# Mutating a nanobody against a DUF5615 protein

The target was a DUF5615 domain-containing protein from Bradyrhizobium.

Target sequence: MFYLIDAQLPPGLAEAMRRSGYDAAHVAEFAMANATDGAIWNEAISRSAVLITKDRDFSLLRAAKRQGPIVLWVRVGNIDNRTLVRQFLAAMPQIVEAVARGEAVIEFVGS

Starting nanobody, numbered sequentially along the chain: QVQLVESGGGLVQAGGSLRLSCAASGRTSSIVIMGWFRQAPGKERDIVAAIDWDDGSTYYADSVKGRFTISRDNAKNTVYLQMNSLKPEDTAVYYCNAEARIPLGLGLSSSWGQGTQVTVSS

Modelled complex:
């Protein structure tokens, strides 16, 4: 499973995911850091990716469509990037299970 | 496990107004988002407006910005769509949606109402 990380999330999340054995990239790695939401959506479809984003608009769009990328919606408060990355990686086993079940939208709220 | 009941649809002249209501029941404490979608004949179901159940943040499709207003009453688990300056292009079946946390895991479950017809005559 490939994970595509949207621009509002730190590139360090993609690096940490790869170090843990997950196939992941940040949109900046494809020169898409300033791409439109439509372009990001289409890139996630073309790669059969799980789209990791803070933007609730993607979660709403996925709910409206019968098909599309799995959306992993990151709903965290004001936490630093190191804490976000640590908490996210700790949740990866549960995220993998939700992806395997074919959940259209997955919510991550941290701890 | 969330049940949704819409009301408020009907026939209205262009330029008129309608107010849609959607009441949620069942496992309402798990609701994360409520919203309105619409489906015109021969088209896919598209988002109209949504409201985040925790912080009240709203989303509107570009085609309805400035004309439609989503609001909520958390005590009644009810969402409203005030539709002003209606156009024939707004004619569709309007569906209430709720996204709710599932009991085990991180996924959200979608629930949909039966739909209410809105018809805007020219």

Every structure here was computed, and every verdict on binding was a prediction from a modelled interface, not a measurement.

## 1. G107Y

All told, the G107Y variant was predicted to bind the target far more weakly than the starting design. Gly107, in the binder's CDR3 loop, had only grazed target Glu103, Val105 and Ile106, but both its neighbours formed backbone hydrogen bonds with that target strand. The mutant could not be placed reliably on the target, perhaps because a bulky ring disrupted this pairing.

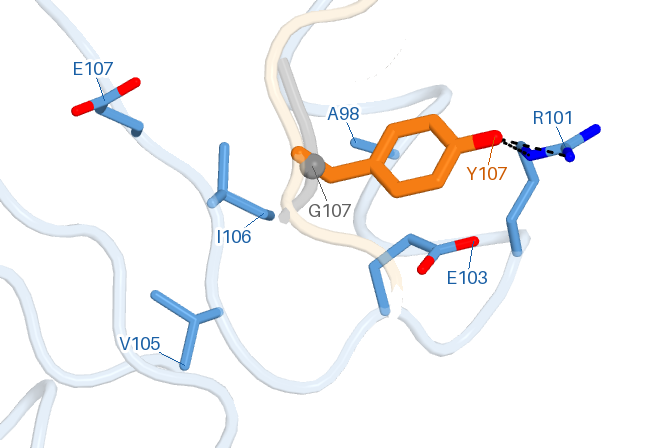
G107Y near target Glu103, Val105 and Ile106, with the old side chain in gray, the new in orange and target residues in blue. Dashes in these pictures mark polar contacts in a single prediction; some don't hold up in repeat predictions, and the text doesn't count them.

## 2. T58Y

T58Y left predicted binding about level with the parent sequence, which was still the starting design. Threonine and tyrosine at this CDR2 position each just brushed target Arg56, so the larger side chain apparently found nothing more to hold. The mutation was not kept.

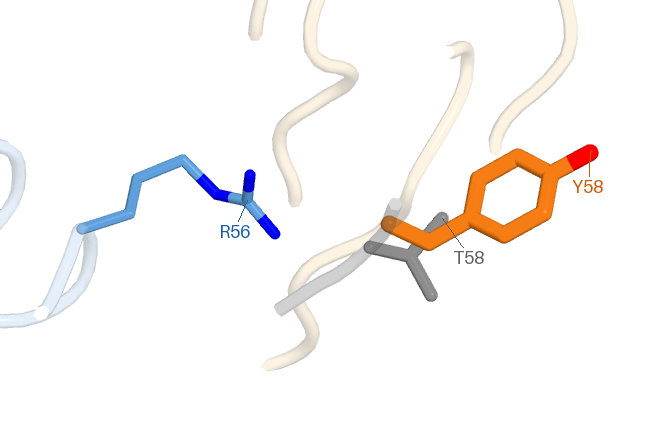
T58Y beside target Arg56.

## 3. Y59L/L108Y

Y59L/L108Y, compared with the parent sequence, was predicted to reduce affinity sharply. In the binder, CDR2 Tyr59 had rested against target Asp57 and Leu60. CDR3 Leu108 had lain against target Val105 and Glu107, with a backbone hydrogen bond to the valine. The mutant gave no trustworthy model of the complex, and either mutation could have been responsible.

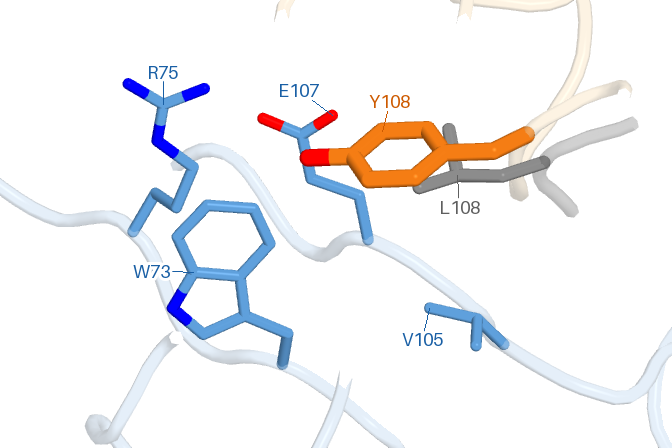
L108Y among target Trp73, Arg75, Val105 and Glu107.

## 4. E99M/I102T

The binder bearing E99M/I102T was predicted to engage the target far more tightly than the parent sequence did. In CDR3, Glu99 had scarcely reached target Ala63, whereas Met99 settled against Ser59 on the same helix. Binder residue 102 remained marginal, near target Glu103. Elsewhere, binder Phe37 gained contact with target Leu60, and binder Leu108 with target Trp73, while binder Val32 and Ile33 left target Glu107 and Leu60, respectively.

Methionine is easier to bury than a charged carboxylate, which may have helped, but neither mutation was tested alone. Both were carried forward.

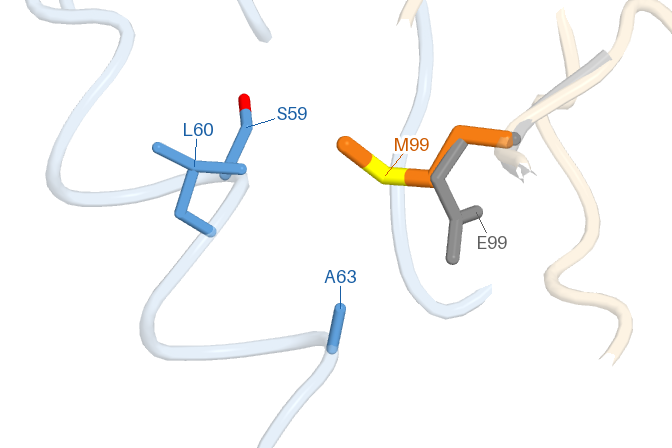
E99M beside target Ser59, Leu60 and Ala63.

## 5. L106V

Overall, the L106V variant was expected to bind more weakly than the new parent sequence. Binder Leu106, in CDR3, had nestled among target Gln94, Ile95 and Ile106. Valine kept the backbone hydrogen bond to target Glu107 but no longer reached Ile95, suggesting that this largely hydrophobic patch needed the longer side chain. Leucine stayed.

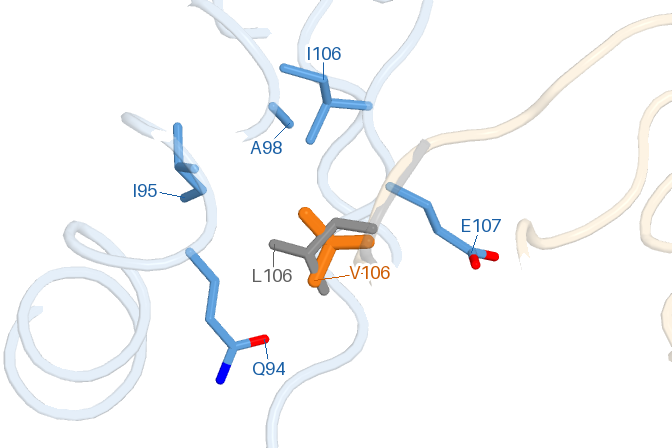
L106V among target Gln94, Ile95, Ile106 and Glu107.

## 6. L104E

With L104E, the binder was predicted to be roughly on par with the parent sequence. CDR3 Leu104 had only skimmed target Arg101. Glutamate made fuller contact with that arginine but also approached the negative target Glu103, so attraction and repulsion may have cancelled. Binder Met99 shifted from target Ser59 to Val105. The mutation was set aside.

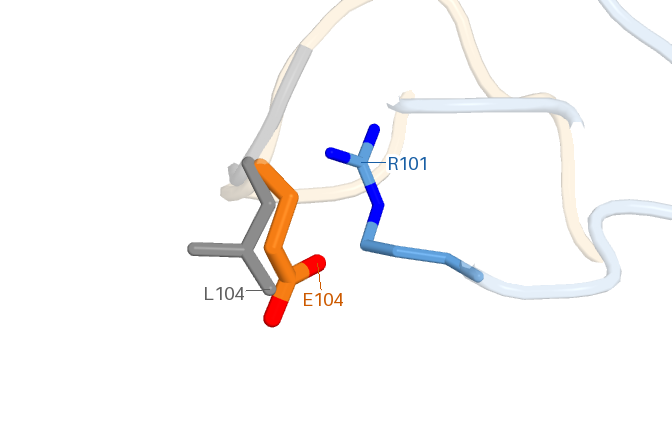
L104E beside target Arg101.

## 7. I33L/D52K

Relative to the parent sequence, I33L/D52K was predicted to lower affinity greatly. In CDR1, Leu33 kept isoleucine's contact with target Arg56 and added Leu60. In CDR2, Asp52 had formed a salt bridge with target Arg75, whereas Lys52 lay against target Arg56 and put a positive charge near Arg75. Charge reversal between two arginines was a plausible cause, though this mutant did not isolate it.

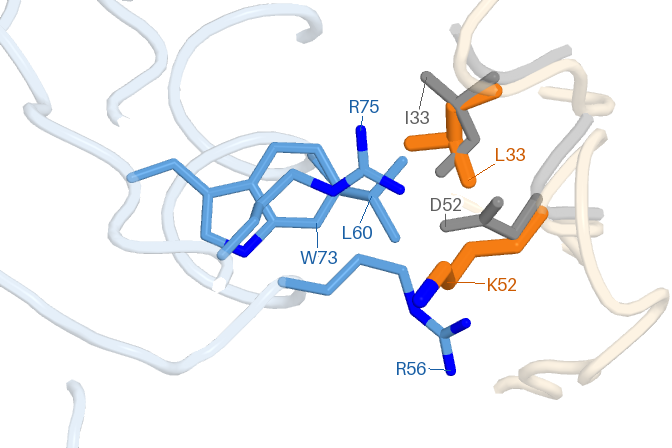
I33L/D52K with target Arg56, Leu60, Trp73 and Arg75.

## 8. D52W/R101E

The binder carrying D52W/R101E was modelled as engaging the target far less tightly than the parent sequence did. Binder Trp52 spread over target Arg56, Leu60 and Trp73 but gave up the salt bridge to Arg75. In CDR3, the binder's Arg101 had paired with target Glu107, and glutamate turned that pair into neighbouring negative charges. The added surface, and a new bridge from binder Asp55 to target Arg56, apparently could not repay these losses.

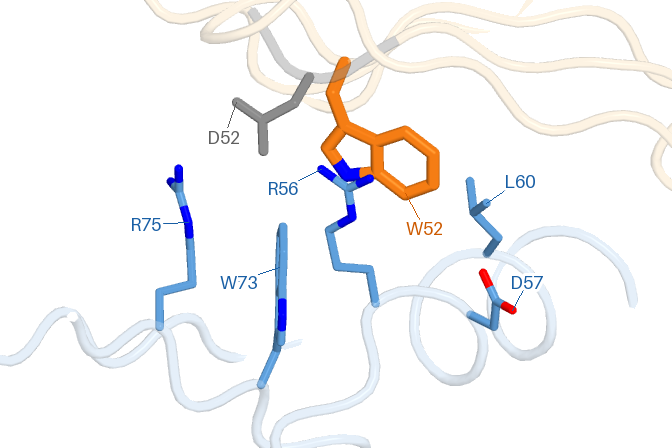
D52W among target Arg56, Leu60, Trp73 and Arg75.

## 9. G107S

All told, the G107S variant was computed to bind more weakly than the parent sequence. Serine made firmer contact with target Glu103 than glycine had, so the contacts did not explain the decline. Since tyrosine had also fared poorly, this binder position may have needed glycine's small size or backbone freedom.

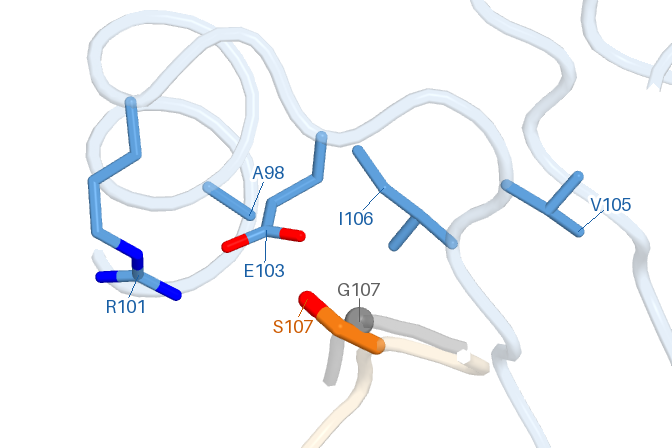
G107S near target Glu103, Val105 and Ile106.

## 10. L104G/L106G

L104G/L106G gave a poorer predicted binder than the parent sequence. Binder Gly106 retained the backbone hydrogen bond to target Glu107 but lost leucine's contacts with target Gln94, Ile95 and Ile106. New hydrogen bonds joined the backbones of binder Gly104 and Gly105 to target Arg101, and binder Thr102 to target Glu103. The lost hydrophobic contact echoed L106V, although a floppier loop could also have contributed.

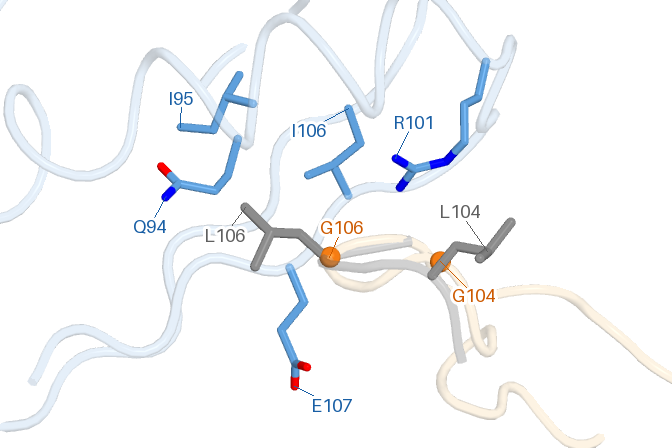
L104G/L106G with target Gln94, Ile95, Arg101, Ile106 and Glu107.

## 11. T102K

T102K, compared with the parent sequence, was predicted to enhance affinity. Threonine at this CDR3 position had hardly reached target Glu103, whereas the long, positive lysine lay along that loop residue and formed a salt bridge with it. Contacts also appeared between binder Val32 and target Arg75, and between binder Ile33 and target Leu60 and Trp73. The new charge pair was the simplest explanation, and T102K joined the parent sequence.

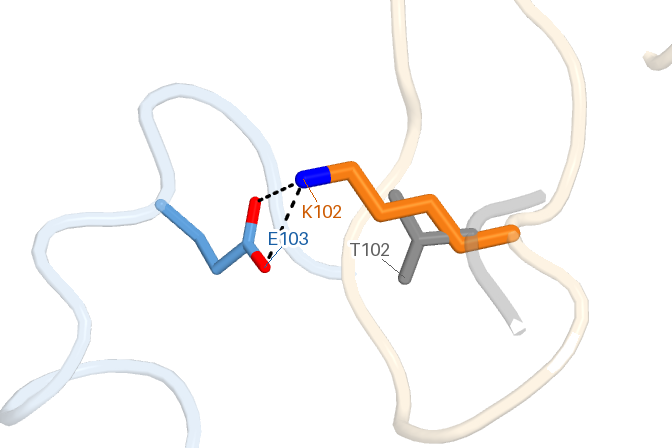
T102K beside target Glu103.

## 12. S57E

The binder bearing S57E was expected to hold the target about as tightly as the parent sequence did. In CDR2, serine's hydrogen bond to target Arg56 became a salt bridge. However, binder Thr58 lost its backbone hydrogen bond to that arginine, and binder Tyr59 left target Leu60, possibly offsetting the gain. Serine was retained.

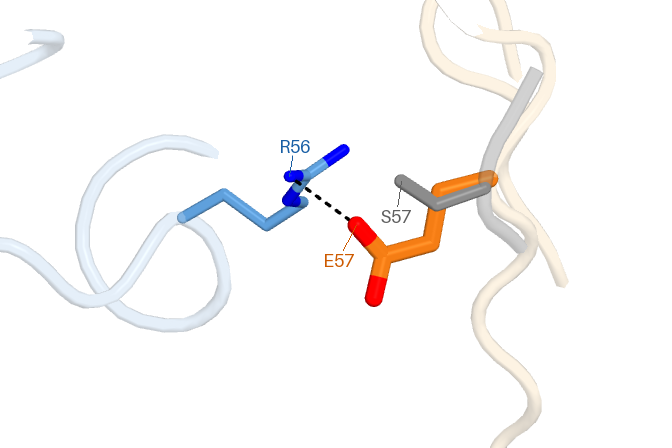
S57E beside target Arg56.

## 13. I33V/A50Q

On balance, the I33V/A50Q variant was predicted to bind more weakly than the parent sequence. Shortening binder Ile33 preserved contact with target Trp73 but lost Leu60. In CDR2, Gln50 kept alanine's contact with target Leu60 and added a hydrogen bond to target Arg56, which lost its bond to binder Thr58. Thinner hydrophobic cover or a polar amide beside the target leucine might each have been costly.

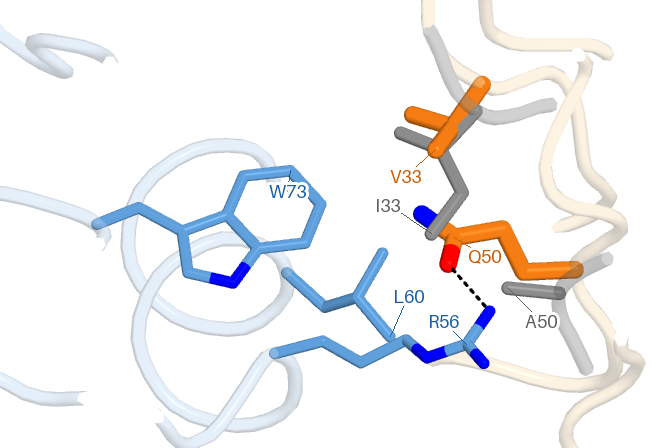
I33V/A50Q with target Arg56, Leu60 and Trp73.

## 14. L106R/S110A

L106R/S110A made a far poorer predicted binder than the parent sequence. Binder Arg106 kept the backbone bond to target Glu107 and the contact with Gln94, but lost target Ile95 and Ile106. CDR3 residue 110 only grazed target Ala63 before and after. A charge at the hydrophobic patch was the likelier cause, though the mutations were not separated.

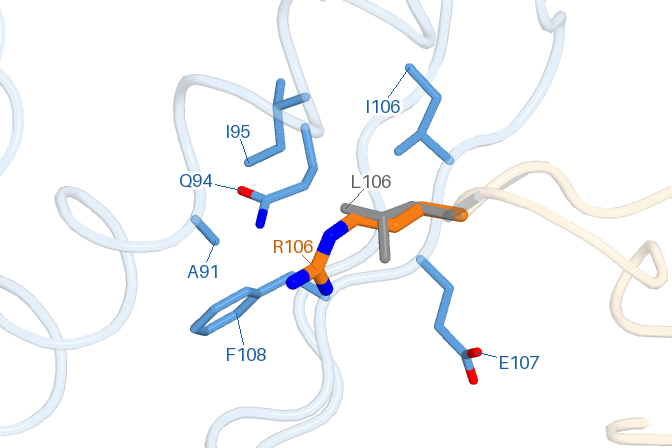
L106R among target Gln94, Ile95, Ile106 and Glu107.

## 15. V32I/L104G

Against the parent sequence, V32I/L104G was predicted to reduce affinity. CDR1 residue 32 touched target Trp73 and Arg75 as either valine or isoleucine, and binder residue 104 had no consistent partner in either form. These contacts offered no explanation. The effect may have been indirect, since binder Ile33 lost target Trp73 and binder Met99 moved from target Ser59 to Val105.

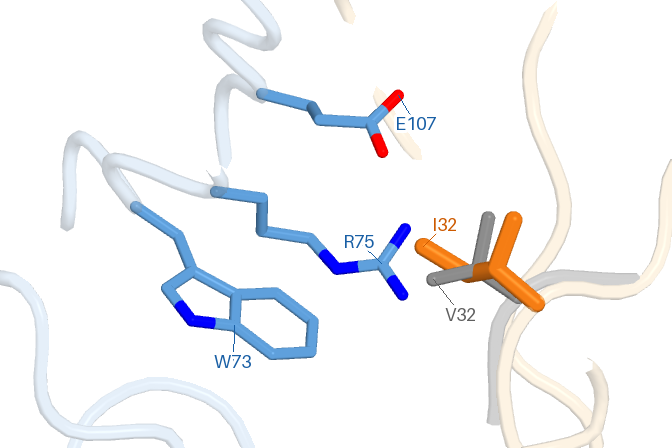
V32I near target Trp73, Arg75 and Glu107.

## 16. V32I/R101K

The binder with V32I/R101K was computed to engage the target far less tightly than the parent sequence did. Binder Ile32 made only glancing contact with target Trp73 and Arg75, where valine had sat closely. Binder Lys101 kept arginine's charge but lost its salt bridge to target Glu107. Arginine's reach and broad guanidinium group may have mattered, although V32I could have shared the blame.

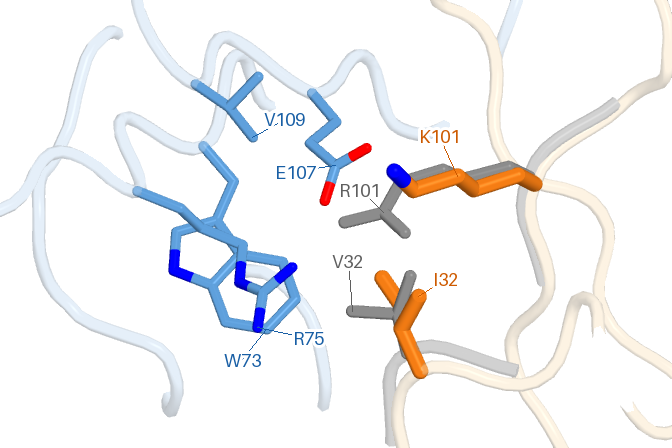
V32I/R101K with target Trp73, Arg75, Glu107 and Val109.

## 17. S57R/Y59P

All told, the S57R/Y59P variant was predicted to bind more strongly than the parent sequence. Binder Arg57 replaced a hydrogen bond to target Arg56 with a nearby like charge, and binder Thr58 lost its backbone bond to the same residue. Binder Pro59 gave up tyrosine's contacts with target Asp57 and Leu60 and leaned on Arg56 instead.

Other gains lay nearby in CDR2, where Asp52 added a salt bridge to target Arg56 and Asp54 drew against target Arg75. The two mutations may have rearranged the loop to suit those acids, but neither could be credited alone. Both were carried forward.

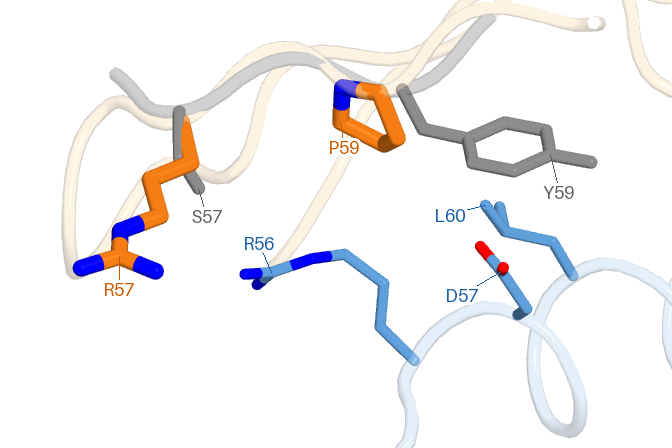
S57R/Y59P with target Arg56, Asp57 and Leu60.

## 18. D52A

D52A yielded a much poorer predicted binder than the new parent sequence. Binder Asp52 had bridged both target Arg56 and Arg75, whereas alanine merely brushed Arg56. Binder Asp54 also loosened against target Arg75. Because this single mutation added neither bulk nor positive charge, it pointed to the carboxylate itself as important.

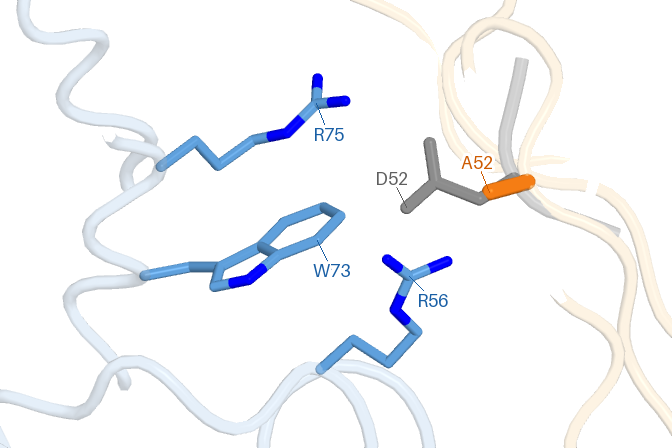
D52A near target Arg56, Trp73 and Arg75.

## 19. D52S

D52S, compared with the parent sequence, was predicted to cut affinity steeply. Binder Ser52 formed a hydrogen bond with target Arg56, but both salt bridges disappeared and binder Asp54 again loosened against target Arg75. A neutral hydroxyl apparently could not stand in for a negative charge between two arginines, and aspartate stayed.

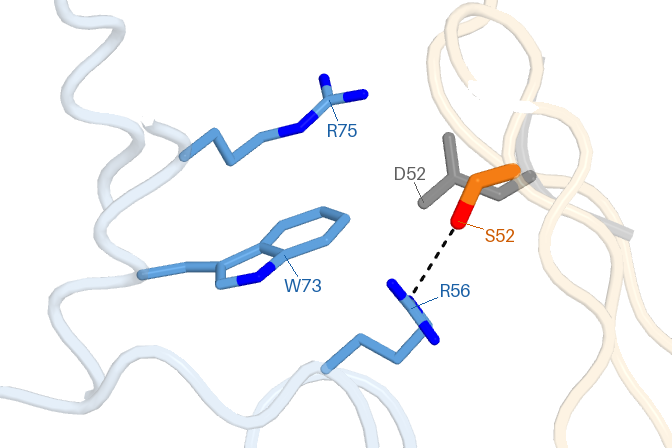
D52S near target Arg56, Trp73 and Arg75.

## The final design and what the target favored

The best design was mutant 17, which differed from the start by S57R/Y59P/E99M/I102K and was predicted to bind far more strongly.

Final sequence: QVQLVESGGGLVQAGGSLRLSCAASGRTSSIVIMGWFRQAPGKERDIVAAIDWDDGRTPYADSVKGRFTISRDNAKNTVYLQMNSLKPEDTAVYYCNAMARKPLGLGLSSSWGQGTQVTVSS

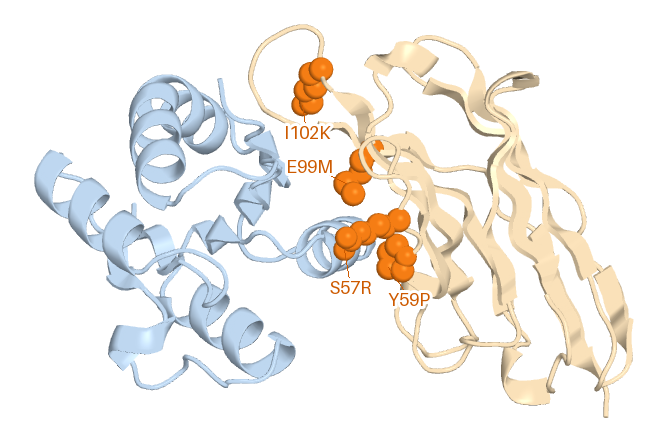
The whole final complex, with the target in pale blue, the binder in pale orange and the side chains changed by S57R/Y59P/E99M/I102K as orange spheres.

The predictions favored well-placed complementary charges. Binder Asp52, supported by Asp54 and Asp55, met target Arg56 and Arg75, and every mutant that replaced it fared far worse. In CDR3, Arg101 paired with target Glu107 and Lys102 with target Glu103. Framework Glu44 paired with target Lys65 but was never varied.

They also favored hydrophobic side chains along the target's strand and helices. Binder Leu106 and Leu108 combined side-chain contact with backbone pairing, with glycine preferred between them. Binder Ile33, Phe37, Ile47 and Ala50 surrounded target Leu60, with binder Met99 beside target Ser59. That methionine, like binder Arg57 and Pro59, had support only as part of a double mutation.

The predictions argued against removing the acid at binder position 52, shortening or charging Leu106, enlarging Gly107 and, on evidence from double mutants alone, replacing Arg101. An extra salt bridge or hydrogen bond did not guarantee a gain, and the favored designs added contacts while keeping these anchors in place.